Biochemist: The target is a DUF3139 domain-containing protein from Bacillus, with this sequence: MKSKKMKGLMLVLLILIGGGFLTDKFYFQKAAAQKTIMDHIEEKGYADQIESKKMVYDSKKGTYYMVVYYKDEKGVRYEYFCNGGLIPTKVFVAAYDHHDSIEKGTKGKGKYLEE

The starting design is a 93-residue minibinder: MSFFFMLYLERAVERIVRRARRGGGDPDKVEEAVWILIHHAIRAADRAEDGDGPPSSSRKQIERRIEEIEALLPPEEAPPIIDEIRPIIRRIL

Folding the sequences together gives this model.
Amino acid sequence: MKSKKMKGLMLVLLILIGGGFLTDKFYFQKAAAQKTIMDHIEEKGYADQIESKKMVYDSKKGTYYMVVYYKDEKGVRYEYFCNGGLIPTKVFVAAYDHHDSIEKGTKGKGKYLEE
Amino acid sequence: MSFFFMLYLERAVERIVRRARRGGGDPDKVEEAVWILIHHAIRAADRAEDGDGPPSSSRKQIERRIEEIEALLPPEEAPPIIDEIRPIIRRIL
């Protein structure tokens, strides 16, 4: 049995396994971030006020964050993100109105930035 | 590529937080402020026009966030920690 044929087959298998492993890591990171973020929002008591939510990929960090719009703050984009790529443990939030970051107390906006 | 950049960010933030804790700062508040600053910087970089860099309003917001981090730190410990933060932000922008 030719070792060159076997080495080529092993290389192809390693590429397929590596590709599968990387895809699985990105899927788990998305799911882990989504769960961690929703647990945070539910713990704060804000979940019932959510109008829409979606996961968005941050290509610079290679991680997902969640965009949330609340029923009583039309047009205010809340972005929930995590401290880690593989195993998120903490959740942070920023809010924006037309790309300008907002702070709590900005003319009836930013109430969901509360700790 | 992005995977390695996130690892770089995690290590850099961990180092900054560790220095803040040793200097008497609140490590949880510093970590939060630095991660939020990084998030703002990434958004600013995404809004950058060709050749002009980030909008001036984004740059001003970044500077305000840096001042907020400085305020979380004991005055004698703030300069070296801010000096560690600025290269990270520059690399993003």

Where do they meet?

Structural biologist: The binder's second helix lies across target strands bearing Glu79, Phe81, Phe92 and Tyr96. Its first helix reaches the target loop carrying Lys60 and Lys61, and its third meets the loop around Ser101. All structures and outcomes here are computational estimates, and none has been measured.

Biochemist: What happens when the binder takes Leu9 to Pro, Asp28 to Ser and Ile42 to Val?

Structural biologist: That variant underperforms in silico. Pro9 loses leucine's contact with target Lys61, and Ser28 gives up a salt bridge to target Lys90, while Val42 still rests against target Lys60 and Lys61. Proline may also distort the first helix.

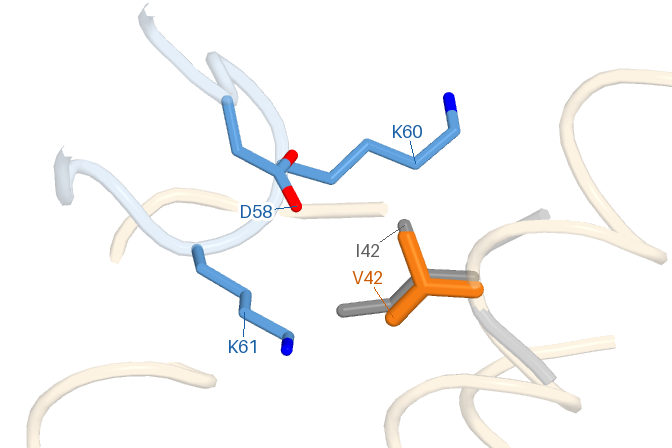
Ile42 to Val near target Asp58, Lys60 and Lys61, with the old side chain gray, the new one orange and target residues blue. Here and below, any dashes link polar atoms that lie close in one sampled model; the text goes by what most predictions agree on, which may be fewer bonds.

Biochemist: How about Leu9 to Ala, His40 to Ala and Arg47 to Tyr?

Structural biologist: Together they are predicted to diminish binding. Ala9 no longer reaches target Lys61, and Ala40 only grazes target Tyr96, which histidine both leaned on and hydrogen-bonded to. Tyr47 keeps arginine's contact with target His99, so the shortened side chains seem the likelier cause.

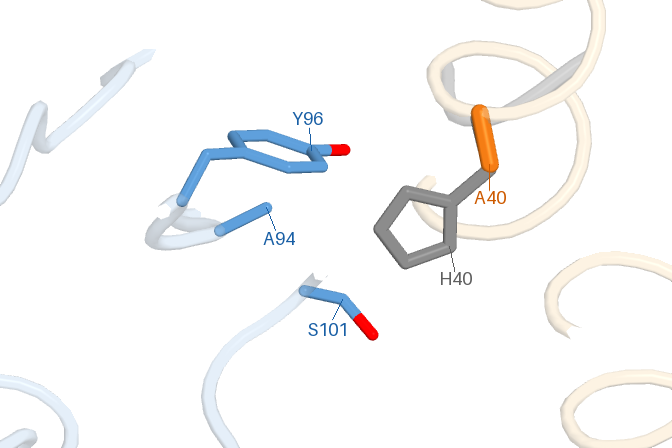
His40 to Ala beside target Ala94, Tyr96 and Ser101.

Biochemist: And Ser2 to Asn, Glu10 to Lys and Arg43 to Thr?

Structural biologist: This is a poorer predicted binder. Asn2 trades a hydrogen bond with the backbone of target Ser59 for one with Tyr57, and Lys10 loses glutamate's bond to the backbone of target Gly85. Thr43 hydrogen-bonds to target Tyr96 but cannot replace arginine's salt bridge with Glu79. The new bonds apparently fail to cover the losses.

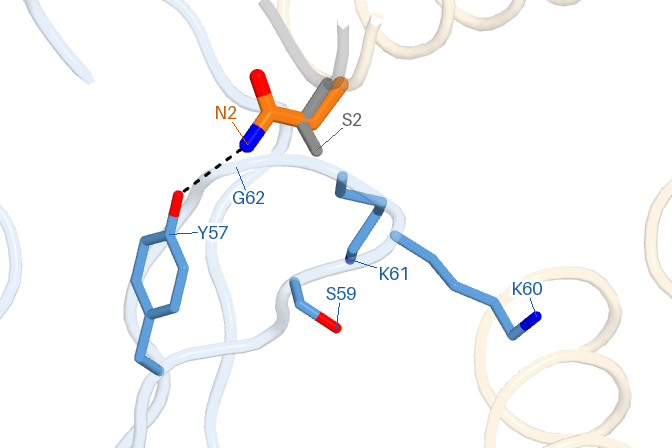
Ser2 to Asn near target Tyr57, Ser59, Lys60 and Gly62.

Biochemist: What do Met6 to Asn, Trp35 to Arg and Glu68 to Arg do?

Structural biologist: They are predicted to boost binding, so this variant becomes the parent sequence on which further mutations are made and judged. In the third helix, Glu68 sat near the like charge of target Glu103, whereas Arg68 forms a salt bridge with it. Arg35 lies against target Asn83 and Phe92 as tryptophan did, and Asn6 only brushes target Lys61 and Thr63, where methionine nestled. Turning repulsion into attraction is a plausible explanation, though no mutation is tested alone.

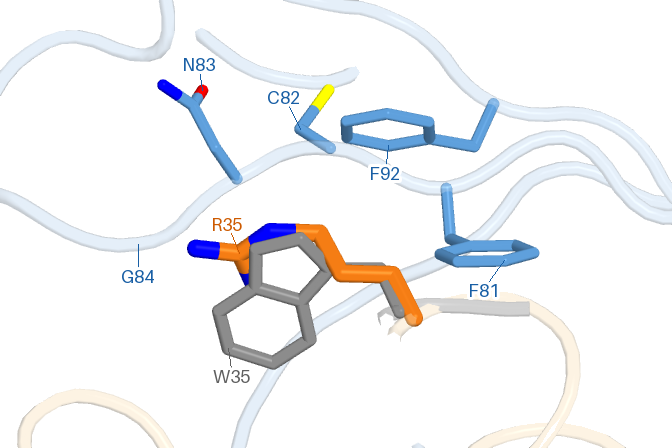
Trp35 to Arg beside target Phe81, Asn83 and Phe92.

Biochemist: On that parent sequence, what about His39 to Tyr with Arg47 to Gln?

Structural biologist: The pair is predicted to be harmful. Tyr39 retains the hydrogen bond to target Glu79 and extends to Ala94, but Gln47 nearly loses target His99. Elsewhere, binder Ile42 parts from target Lys60, and binder Ser57 loses its hydrogen bond to target Asp100. The larger ring may shift how the binder sits.

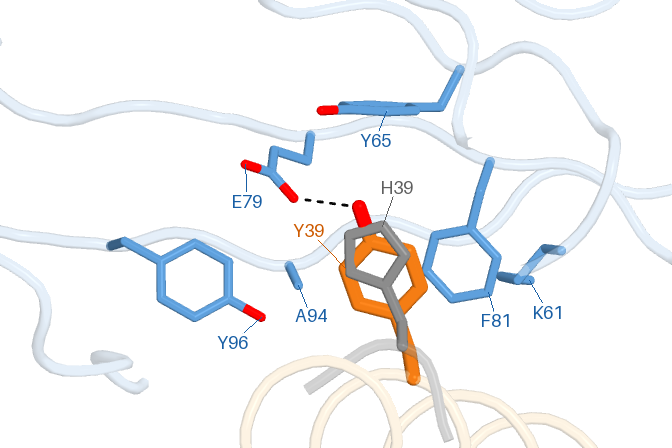
His39 to Tyr among target Glu79, Phe81, Ala94 and Tyr96.

Biochemist: How do Arg35 to Ser and Arg43 to Trp fare?

Structural biologist: They make a poorer predicted binder. Ser35 keeps target Phe92 but loses Asn83. Trp43 spreads over target Tyr96, His99 and Asp100 at the price of the salt bridge to Glu79, which suggests that bulk is a poor substitute for charge here.

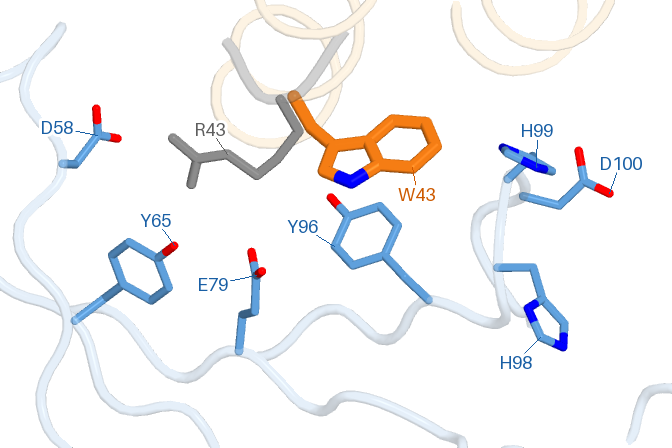
Arg43 to Trp near target Glu79, Tyr96, His99 and Asp100.

Biochemist: What comes of Ile36 to Val with His40 to Phe?

Structural biologist: Predicted binding is about the same, so the parent sequence stays. Either side chain at position 36 only skims target Phe81 and Val93. Phe40 preserves the contact with target Tyr96 and adds Ser101, so another ring of modest size seems acceptable.

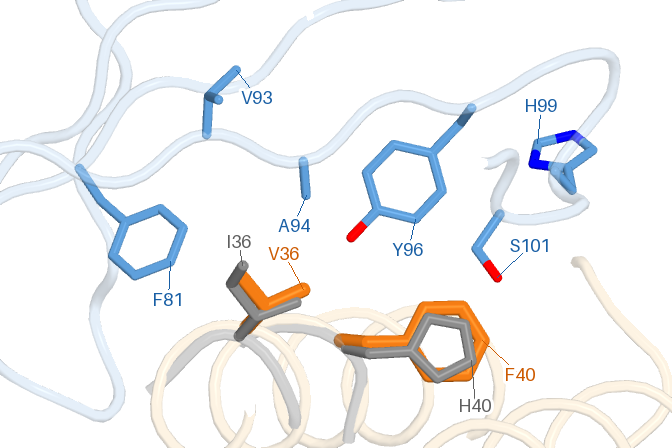
His40 to Phe and Ile36 to Val near target Phe81, Val93, Tyr96 and Ser101.

Biochemist: And Phe3 to Ser with Arg64 to Met?

Structural biologist: These are predicted to be harmless, but are not carried forward. Ser3 loses a contact with target Lys25, and Met64 loses a salt bridge to target Glu103. Binder Arg68 also pairs with that glutamate, which may make Arg64 dispensable.

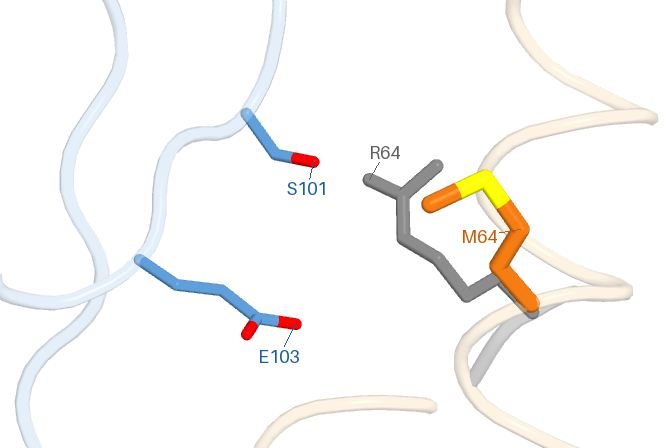
Arg64 to Met beside target Ser101 and Glu103.

Biochemist: What about Lys29 to Asp, Arg35 to Phe and Ile42 to Thr?

Structural biologist: That combination underperforms in silico. Position 29 has no lasting target contact either way, Phe35 still meets target Asn83 and Phe92, and Thr42 still meets target Lys60 and Lys61, so these contacts explain little. Indirect losses may matter: binder Glu31 leaves target Phe92, and binder Ser57 no longer bonds to target Asp100.

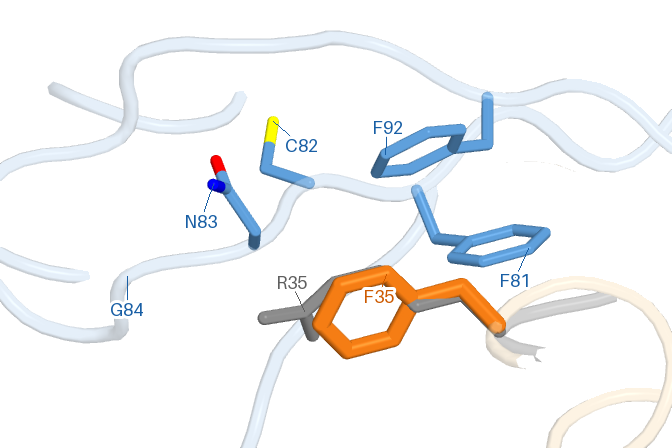
Arg35 to Phe beside target Phe81, Asn83 and Phe92.

Biochemist: How does a variant with Phe5 to Asn, His39 to Arg and Gln61 to Ala compare?

Structural biologist: It is about level in silico, and the parent sequence is retained. Where histidine hydrogen-bonded to target Glu79, Arg39 forms salt bridges with Glu79 and Asp58. Ala61 loses a hydrogen bond to the backbone of target Ser101, and position 5 remains at the fringe of target Lys60. Gains and losses may cancel.

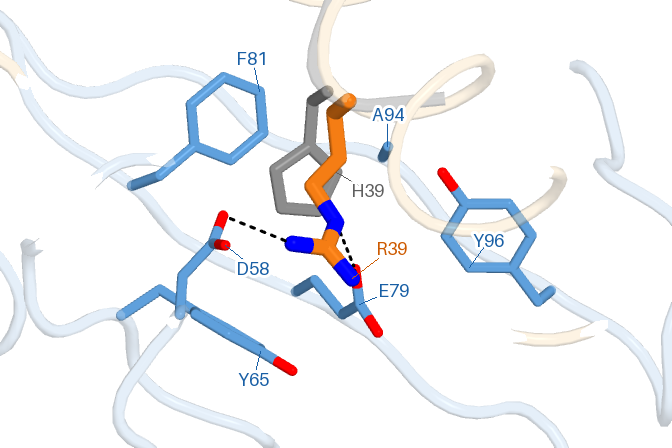
His39 to Arg among target Asp58, Tyr65, Glu79 and Phe81.

Biochemist: And Arg35 to Gln with Gln61 to Met?

Structural biologist: They are predicted to be harmless, though neither is kept. Gln35 holds target Phe92 without Asn83, and Met61 gives up the bond to the backbone of target Ser101. Neither lost contact appears essential.

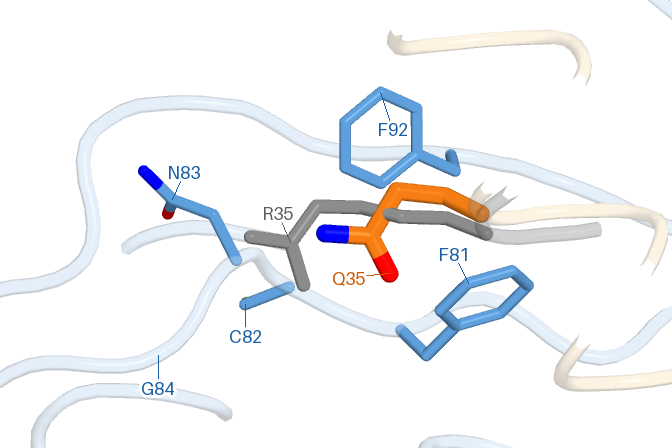
Arg35 to Gln near target Asn83 and Phe92.

Biochemist: What happens with Ile42 to Leu and Asp46 to Glu?

Structural biologist: This variant outperforms in silico and becomes the parent sequence. Leu42 lies against target Lys60 and Lys61, as isoleucine did. Asp46 scarcely reached target Lys60, while Glu46 approaches the like charge of target Asp58, hardly an obvious benefit. Meanwhile, binder Asn6 settles against target Lys61, binder Gln61 against target Ser101, and binder Arg43 switches its salt bridge from target Glu79 to Asp58. Both new residues generally favor helices more than those they replace, which may help seat the second helix, but their contributions cannot be separated.

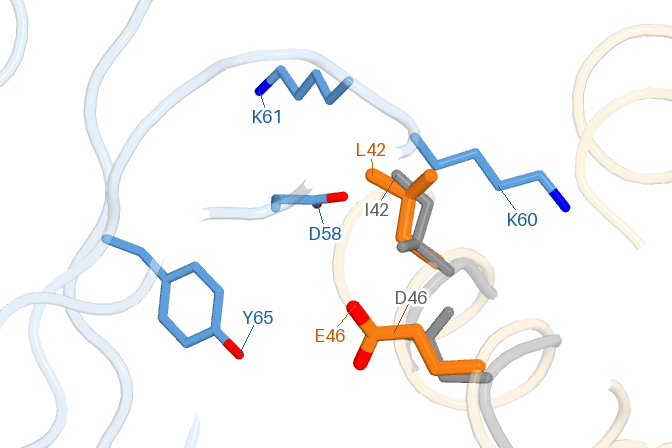
Ile42 to Leu and Asp46 to Glu near target Asp58, Lys60, Lys61 and Tyr65.

Biochemist: From there, what do Ile36 to Val and Arg43 to Leu do?

Structural biologist: They are predicted to diminish binding. Val36 remains peripheral, while Leu43 touches target Tyr96 in place of arginine's salt bridge with Asp58 and contact with Tyr65. Since Val36 is tolerated in an earlier variant, the lost arginine is the stronger suspect.

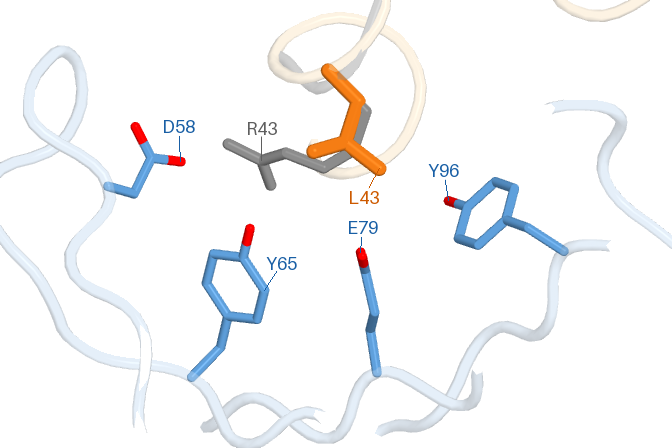
Arg43 to Leu among target Asp58, Tyr65, Glu79 and Tyr96.

Biochemist: How about Asn6 to Trp with Arg35 to His?

Structural biologist: The result is a poorer predicted binder. Trp6 reaches beyond target Lys61 to Thr63, Gly84 and Gly85, while His35 keeps target Phe92 and loses Asn83. Glutamine at 35 loses that same contact harmlessly, so the contacts offer no clear explanation.

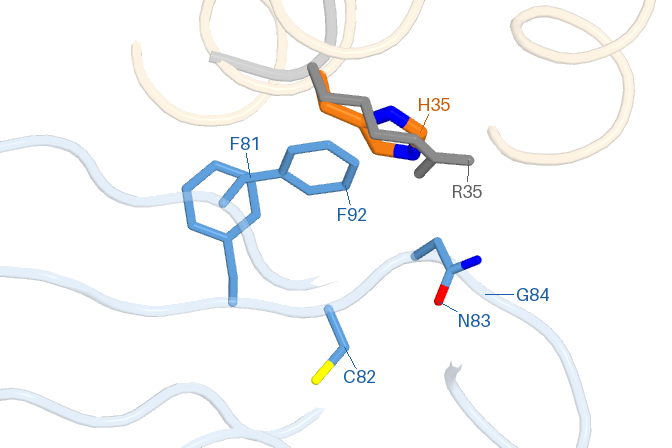
Arg35 to His beside target Asn83, Gly84 and Phe92.

Biochemist: And Leu9 to Ile, His40 to Trp and Glu49 to Asp?

Structural biologist: This set is predicted to be harmful. Ile9 only brushes target Lys61, where leucine made firm contact, and Asp49 loses a faint touch on target Lys60. Trp40 adds target Asp100 to histidine's contacts with Tyr96 and Ser101, but the wider coverage does not rescue the variant.

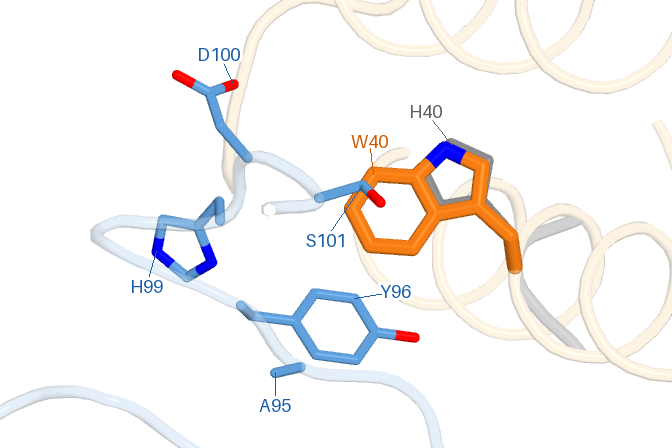
His40 to Trp near target Tyr96, Asp100 and Ser101.

Biochemist: What follows from Glu32 to Arg and Glu76 to Gly?

Structural biologist: Predicted binding is essentially unchanged, and the parent sequence stands. Arg32 stays on target Phe92, removes a like-charge pairing with Glu114 and hydrogen-bonds to the backbone of Glu115. Binder Asp28 loses its salt bridge to target Lys90, perhaps offsetting that. Position 76, in the fourth helix, has no stable target contact before or after.

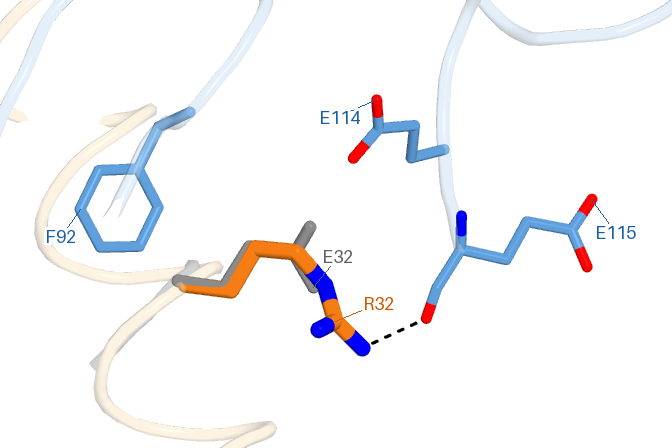
Glu32 to Arg beside target Phe92, Glu114 and Glu115.

Biochemist: What about Phe5 to Leu with His40 to Trp?

Structural biologist: It underperforms in silico. Leu5 still meets target Lys60, and Trp40 still meets target Tyr96 and Ser101, so no lost contact accounts for it. Both variants with Trp40 fare worse, hinting that its double ring fits poorly, although each carries other mutations.

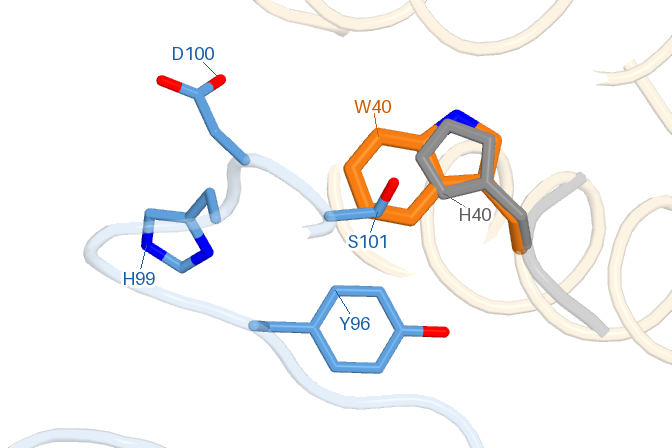
His40 to Trp beside target Tyr96, His99 and Ser101.

Biochemist: Which design comes out best overall?

Structural biologist: The one carrying Met6 to Asn, Trp35 to Arg, Ile42 to Leu, Asp46 to Glu and Glu68 to Arg. It is a better predicted binder than the starting design, with a confidently modelled interface. Its sequence is: MSFFFNLYLERAVERIVRRARRGGGDPDKVEEAVRILIHHALRAAERAEDGDGPPSSSRKQIERRIERIEALLPPEEAPPIIDEIRPIIRRIL

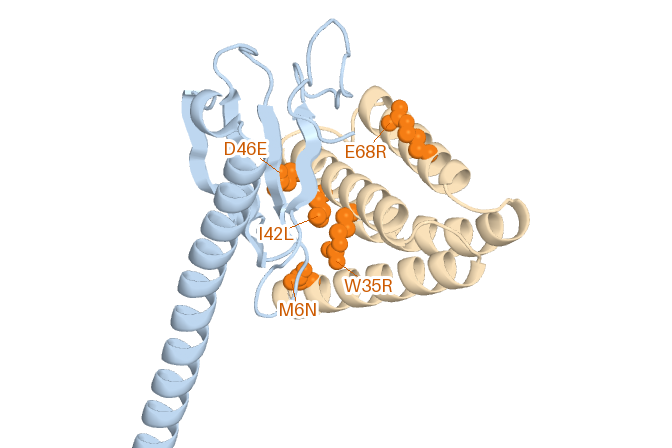
The whole final complex, with the target pale blue, the binder pale orange and side chains that differ from the start as orange spheres.

Biochemist: So what does this target want from a binder?

Structural biologist: The mutations come in groups, so preferences at single positions are inferences. The predictions favor an interface carried by the binder's second helix, with arginine at 43 facing target Asp58 or Glu79, and histidine or arginine at 39 engaging the same acidic patch. They favor a modest ring, histidine or phenylalanine, at 40 against target Tyr96, and arginine or glutamine at 35 over target Phe92. Leucine is preferred at 9 and 42, plausibly for the hydrocarbon stems of the target's loop lysines, and arginine at 68 complements target Glu103.

They disfavor variants that remove the charge at 43, put alanine or tryptophan at 40 or tyrosine at 39, shrink 42 to valine or threonine, or replace Leu9. Across this site, matching charge and side-chain size appears to serve predicted binding better than adding large aromatic rings.